Q: The target is a phage tail assembly protein from an unclassified Mesorhizobium, possibly a single domain of it.

Target sequence: MAELADVKKARVTVDINGVDYELIPSPDAIISLSTKYDGLAPLMAALGRMNVLAMADTVIAGLGLEGAKARDMLKAVASSNLLDLMPKLTEFAAICSNGGRPLRSAEDAAQSQESSKNPM

Starting binder sequence: MSESRRTRELIEMLRAVEEAIRFFEAILRKKGKGGDSKKARKQLERLKRIYRAFRELIREELASQ

In silico complex, binder last:
Amino acid sequence: MAELADVKKARVTVDINGVDYELIPSPDAIISLSTKYDGLAPLMAALGRMNVLAMADTVIAGLGLEGAKARDMLKAVASSNLLDLMPKLTEFAAICSNGGRPLRSAEDAAQSQESSKNPM
Amino acid sequence: MSESRRTRELIEMLRAVEEAIRFFEAILRKKGKGGDSKKARKQLERLKRIYRAFRELIREELASQ
């Protein structure tokens, strides 16, 4: 049961032209994005510049699309609200850079550490 | 002593997220209107959470070297 909650936290849902899609940080997605961009850091830099191809590639990899379906998704991303997409795609790429596991925020780490400390 | 490859990669990702934050903040300032910025503010907070997470990963990596 706890593993199910962690799996859901590692998935990012994006809205593309009114349709919700769930991006999965699969090993295949991580490998394909890392191969295409020569690492996830260059991908994240391209996402921060709102590079349309980088954004589409991230969605396509997260959905495991190939062929005609990938080409259709590229067009859909290109016609979407890119400003709404960029932060979520950056989060997905960050999760991919963390081996597909959820990122632990500094607040989560501090909260856990604080609860184990004697604050007096 | 040179930084590990892992540390260098984490720093590059931190810089990428920081640039994304600055880009997003600049767009929000140019719009000037607060009405539709509630979703954008939540998205900006998402980027800031990612930034803080990478800072922590870097701290942990440096402490382990």

A: All the structures and outcomes here are computed, and none has been checked by experiment.

Q: If the binder carries I50V and L57M, is it predicted to bind more strongly?

A: Yes, it is. In the binder's second helix, the smaller V50 stays against target E91 and L103 but lets go of T90. M57 brushes target N98 and L103, where leucine had no steady contact, and binder E60 gains a salt bridge with target R104. The benefit may come from that added reach, though the mutations can't be credited separately. Both enter the parent sequence, the best design so far.

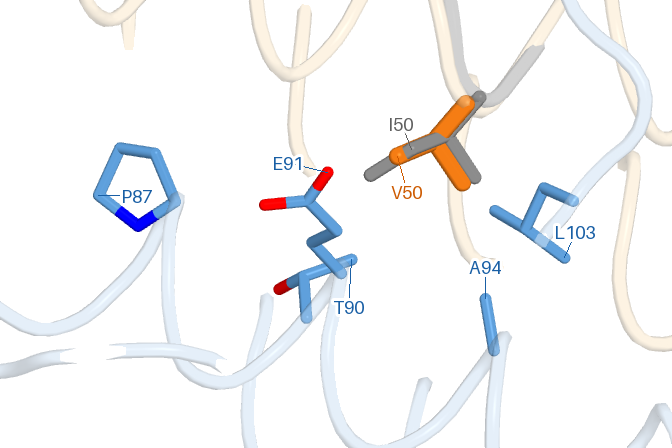
I50V near target T90, E91 and L103, with the old side chain gray, the new one orange and target residues blue. Each close-up shows one of several predicted models, with close polar atoms joined by dashes; the description keeps to bonds found in a majority of the models.

Q: Is A20Q bad news for binding?

A: No, the prediction is good news. Alanine, in the first helix, touched only target M86. Glutamine also reaches target G48 and T90 and hydrogen-bonds to T90, so it seems to fill spare room while giving that hydroxyl a partner. Binder F23 gains target L83 and M86, and binder M13 gains target L40, although binder A16 loses target A45 and binder L47 loses M86. The parent sequence takes on Q20.

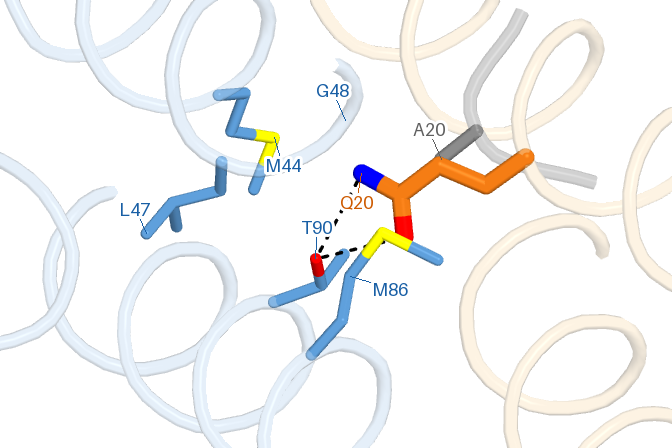
A20Q among target M44, G48, M86 and T90.

Q: How does R46I compare with the parent sequence?

A: It probably matches it. Arginine, in the second helix, lies against target P87, K88 and E91, forming a salt bridge with E91 but sitting near the like charge of K88. Isoleucine keeps the packing and drops both charge effects, which may roughly cancel. R46 stays.

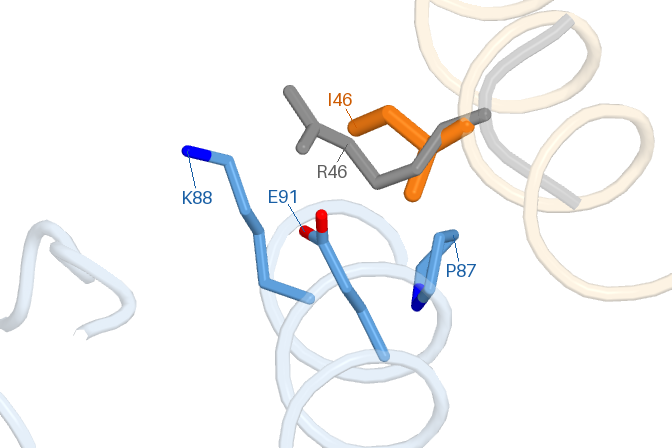
R46I beside target P87, K88 and E91.

Q: Is binding gained or reduced with M13R and K39A?

A: Sharply reduced, in the prediction. Binder M13 nestles against target L40, A41, M44 and S97. Arginine loses L40 and brings a charge into a mostly nonpolar patch, while K39A removes the binder's salt bridge to target D84. Either could be costly, and neither is kept.

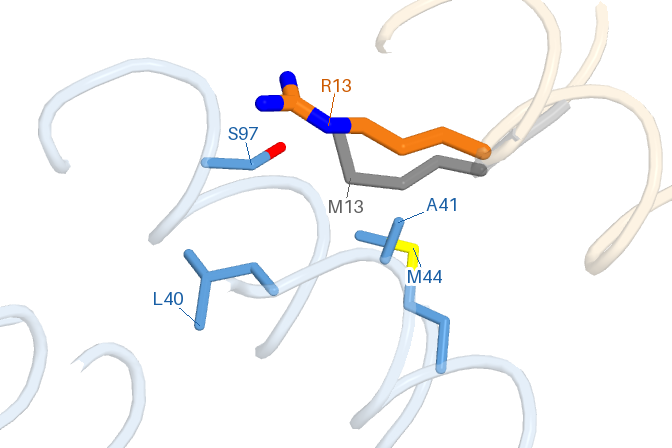
M13R against target L40, A41, M44 and S97.

Q: Would I27Y with A53Y strengthen binding?

A: No, binding is expected to weaken. Binder Y27 touches target L83, just as isoleucine did. Y53 keeps alanine's contact with target L103 and adds packing and a hydrogen bond with target N98, but binder M57 loses N98. The tyrosine may simply be displacing a useful neighbor.

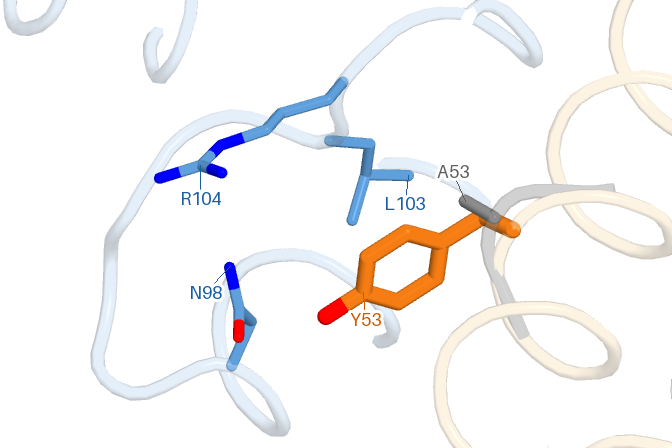
A53Y near target N98 and L103.

Q: Do Q43L and V50F spell trouble?

A: Yes, serious trouble is predicted. Binder residue 43 shifts from target P87 to L83. F50 adds target T90 and A94 to valine's contacts, and binder M57 picks up target L103. However, binder R46 loses its packing on target P87 and E91, and binder L47 comes off T90. This suggests that the bulky ring disturbs how the second helix sits, though Q43L may share the blame.

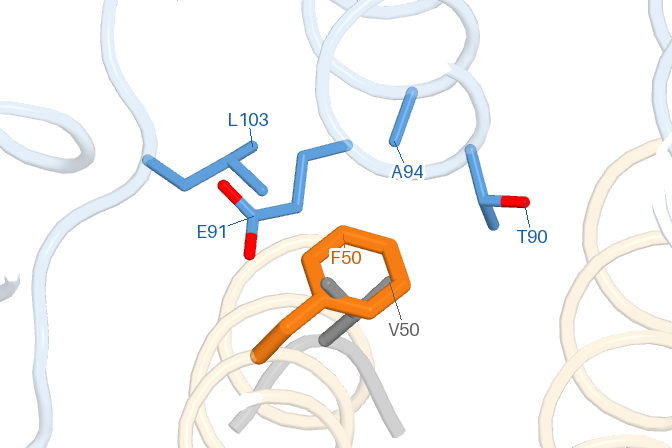
V50F among target T90, E91, A94 and L103.

Q: How do R6Y and Q20R fare against the parent sequence?

A: They probably fall far short. Binder R6 hydrogen-bonds to the backbone of target S97, which tyrosine here only grazes. R20 still reaches target G48 and M86 but loses both the packing and the hydrogen bond with T90, and binder F23 slips off M86. A long, charged side chain seems a poor substitute for glutamine, but both mutations remove polar contacts.

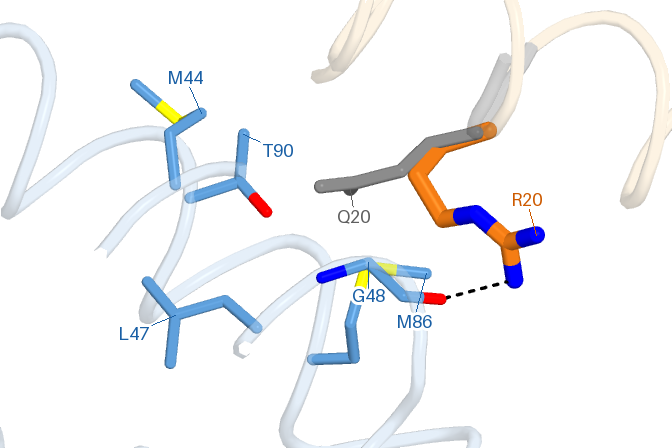
Q20R near target G48, M86 and T90.

Q: Do M13Y and Q43F add to binding or take away from it?

A: They take away a great deal, as modelled. Binder Y13 touches the same target residues as methionine, and F43 adds target D84 to the existing contact with P87. The contacts don't explain the drop. Rigid rings may fit less comfortably than the flexible side chains they replace.

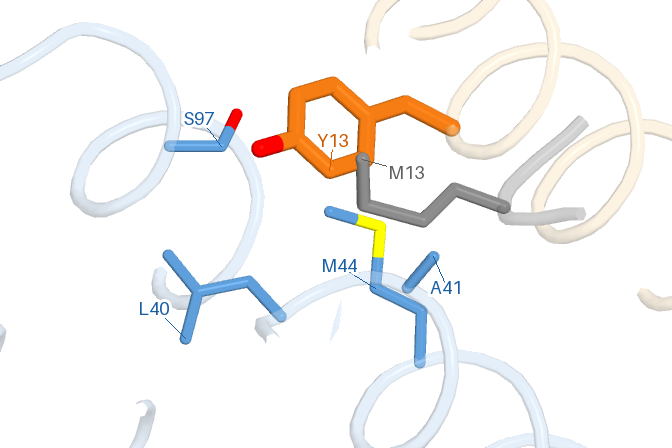
M13Y against target L40, A41, M44 and S97.

Q: With Q20Y and R46A, would the binder hold on more tightly?

A: No, its predicted hold is much weaker. Y20 hydrogen-bonds to the backbone of target M44 and A45 instead of to T90, while binder A16 loses M44 and binder F23 loses target M86. A46 gives up arginine's packing and salt bridge and scarcely reaches target E91. Crowding at one position and a gap at the other could both contribute.

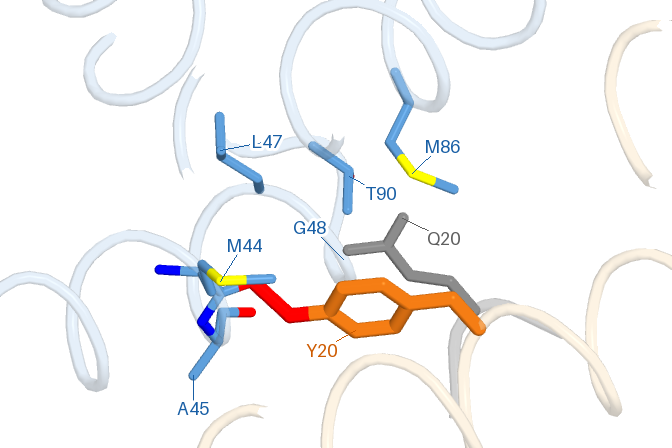
Q20Y among target M44, A45, G48, M86 and T90.

Q: Is the pairing of E12M and A53Y harmful?

A: Yes, it is predicted to be. M12, in the first helix, rests on target A41, which glutamate only skimmed. Y53 again hydrogen-bonds to target N98, and binder M57 again loses that residue. The same exchange in both weaker designs casts suspicion on A53Y, though it is never tested alone.

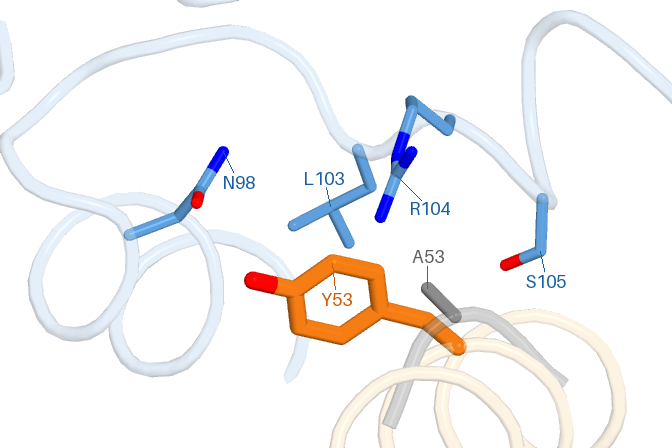
A53Y beside target N98, L103 and R104.

Q: Where do R6Y and A16M stand relative to the parent sequence?

A: Probably below it. This time binder Y6 preserves the hydrogen bond to the backbone of target S97, and M16 adds target A45 to alanine's contact with M44. Nothing obvious is lost, so the contacts leave the decline unexplained.

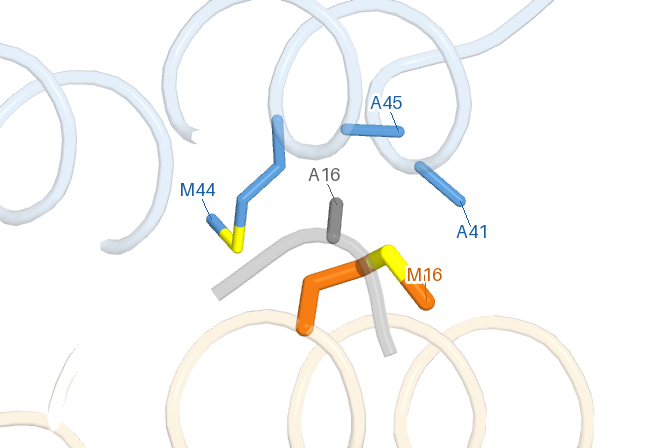
A16M near target A41, M44 and A45.

Q: Does binding rise or fall with R46Y and F54Y?

A: It falls steeply in the prediction, and no reliable bound arrangement emerges, so the new contacts are unknown. In the parent sequence, R46 pairs with target E91 and F54 lies on target M44 and A94. Tyrosine removes the charge at 46 and may force a hydroxyl into nonpolar surroundings at 54.

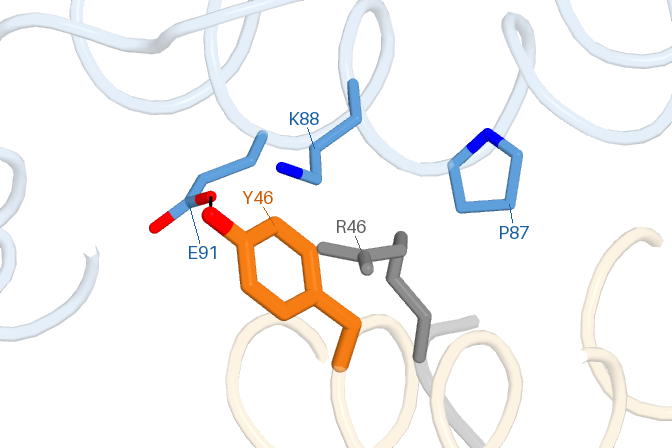
R46Y with target P87, K88 and E91.

Q: Would the binder be stronger with F24M and L47Q?

A: No, it is computed to bind more weakly. Binder F24 spans target L83, M86 and P87, and methionine misses L83. Binder L47 covers target P87 and T90, and glutamine retains only P87. Both mutations thin out the hydrophobic packing around that proline, a plausible cause of the loss.

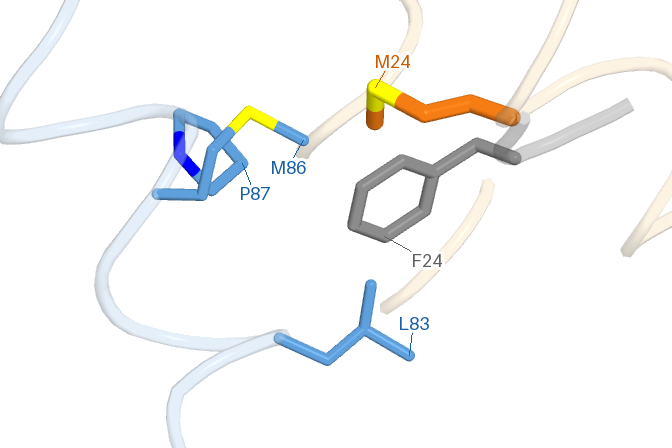
F24M beside target L83, M86 and P87.

Q: Are V17T and L47W bad for binding?

A: Yes, very bad by the prediction, which can't place the binder on the target with confidence. Binder V17 had lightly touched target M44 and T90, and binder L47 had sat on P87 and T90. Tryptophan may be too large for that space, and threonine adds polarity nearby, but these are only guesses.

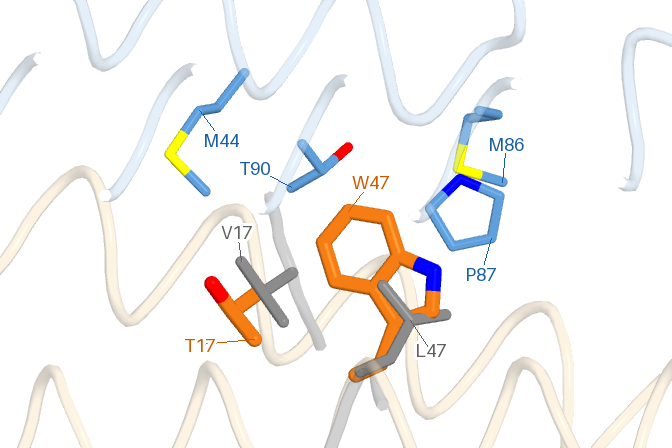
L47W and V17T with target M44, M86, P87 and T90.

Q: How does R46Y on its own measure up to the parent sequence?

A: It probably does far worse. Tyrosine touches target K88 and E91 but loses P87 and the salt bridge. Isoleucine was tolerated without that bridge, so the ring's shape is a likelier problem than the missing charge. This mutation alone is enough for a large predicted drop, which leaves the earlier effect of F54Y uncertain.

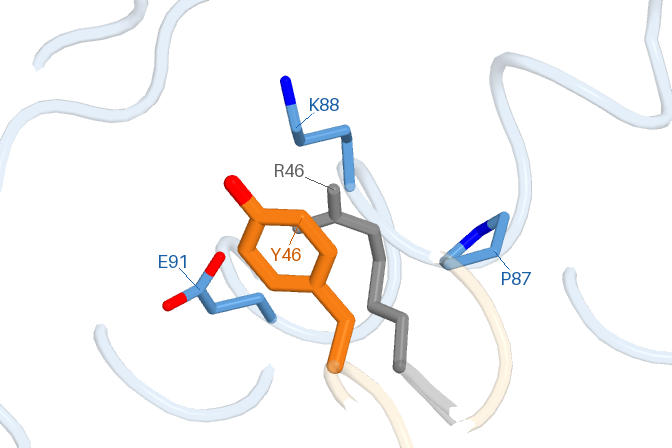
R46Y next to target P87, K88 and E91.

Q: Is binding gained or lost with I27L and R46E?

A: Neither, as predicted binding is about the same. Binder L27 has a lighter touch on target L83. E46 gives up arginine's packing and forms a salt bridge with target K88 instead of E91. With opposite charges close together on the target, this position can apparently find a partner either way. The parent sequence is unchanged.

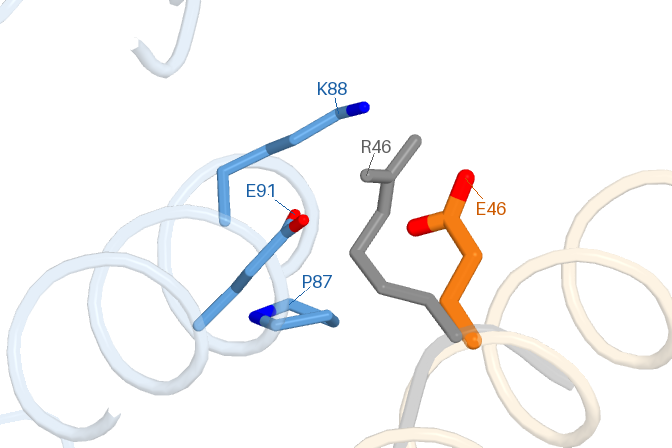
R46E near target P87, K88 and E91.

Q: If the binder carries Q43A and E56V, does binding get stronger?

A: Yes, in the prediction it does. A43 keeps the contact with target P87 using a much smaller side chain. Further along the second helix, E56 had no steady partner, whereas valine settles on target A106. That new nonpolar contact is a plausible source of the gain, although trimming residue 43 may also help. Both join the parent sequence.

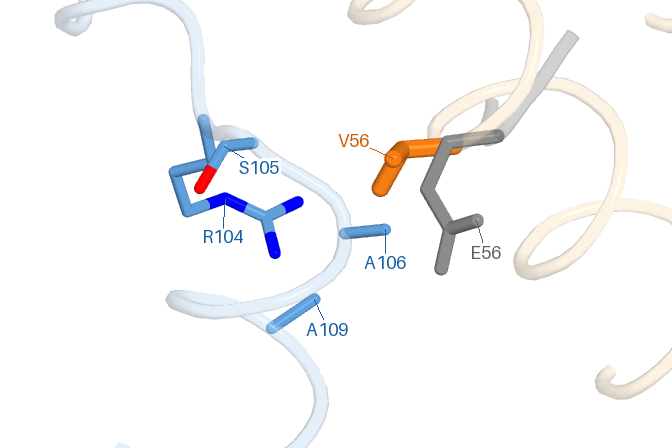
E56V near target R104, S105 and A106.

Q: Do F24K and V56E hurt?

A: Yes, they are expected to hurt badly. Binder K24 hydrogen-bonds to the backbone of target L83 and still touches P87, but loses the ring's packing on L83 and M86. Restoring glutamate at 56 swaps the contact on target A106 for glancing ones with R104, S105 and A106. Both put charges where nonpolar side chains had packed, which probably explains the loss. Neither is kept.

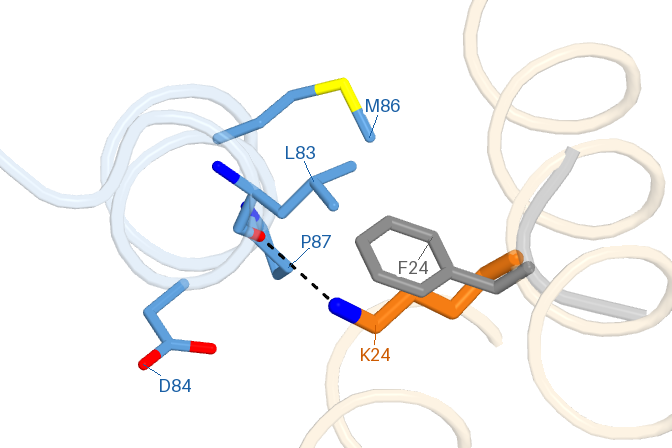
F24K beside target L83, M86 and P87.

Q: Which design comes out best overall?

A: The one from the Q43A and E56V round, which also carries A20Q, I50V and L57M. It is predicted to bind far better than the starting binder, and its interface is modelled with confidence.

Final binder sequence: MSESRRTRELIEMLRAVEEQIRFFEAILRKKGKGGDSKKARKALERLKRVYRAFRVMIREELASQ

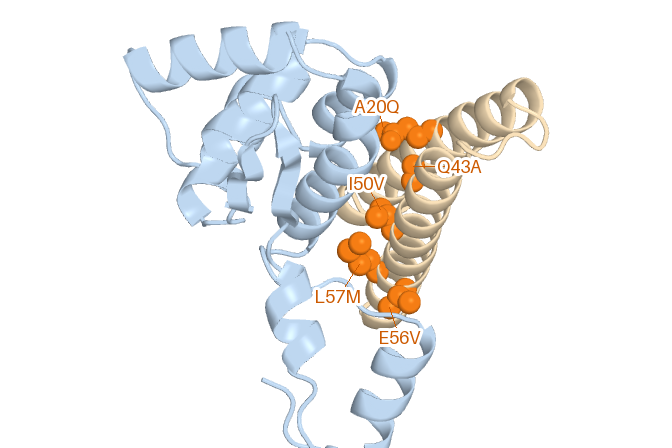
The whole final complex, with the target pale blue, the binder pale orange and the side chains that differ from the start as orange spheres.

Q: What does this target want from a binder?

A: The predictions favor a largely nonpolar face across both helices, with a few well-placed polar groups. On the first helix, that means a flexible methionine at 13 for target L40, A41 and M44, phenylalanines at 23 and 24 for target L83 and M86, and a neutral glutamine at 20 to hydrogen-bond with target T90.

On the second helix, they favor leucine at 47 over target P87 and T90, phenylalanine at 54 on target M44 and A94, and small residues at 43, 50 and 53. Valine at 56 and methionine at 57 extend the interface to target A106 and N98. Binder K39 and E60 supply salt bridges to target D84 and R104, and position 46 accepts arginine, isoleucine or apparently glutamate.

The predictions argue against charges at binder positions 13, 20 and 24, and against new aromatic rings at 13, 20, 43, 46, 47, 50 and 53. Only the case against tyrosine at 46 rests on a lone mutation, so the others are less certain. Larger side chains often add contacts here while predicted binding falls, so a close fit that leaves neighboring contacts intact appears to matter more than bulk.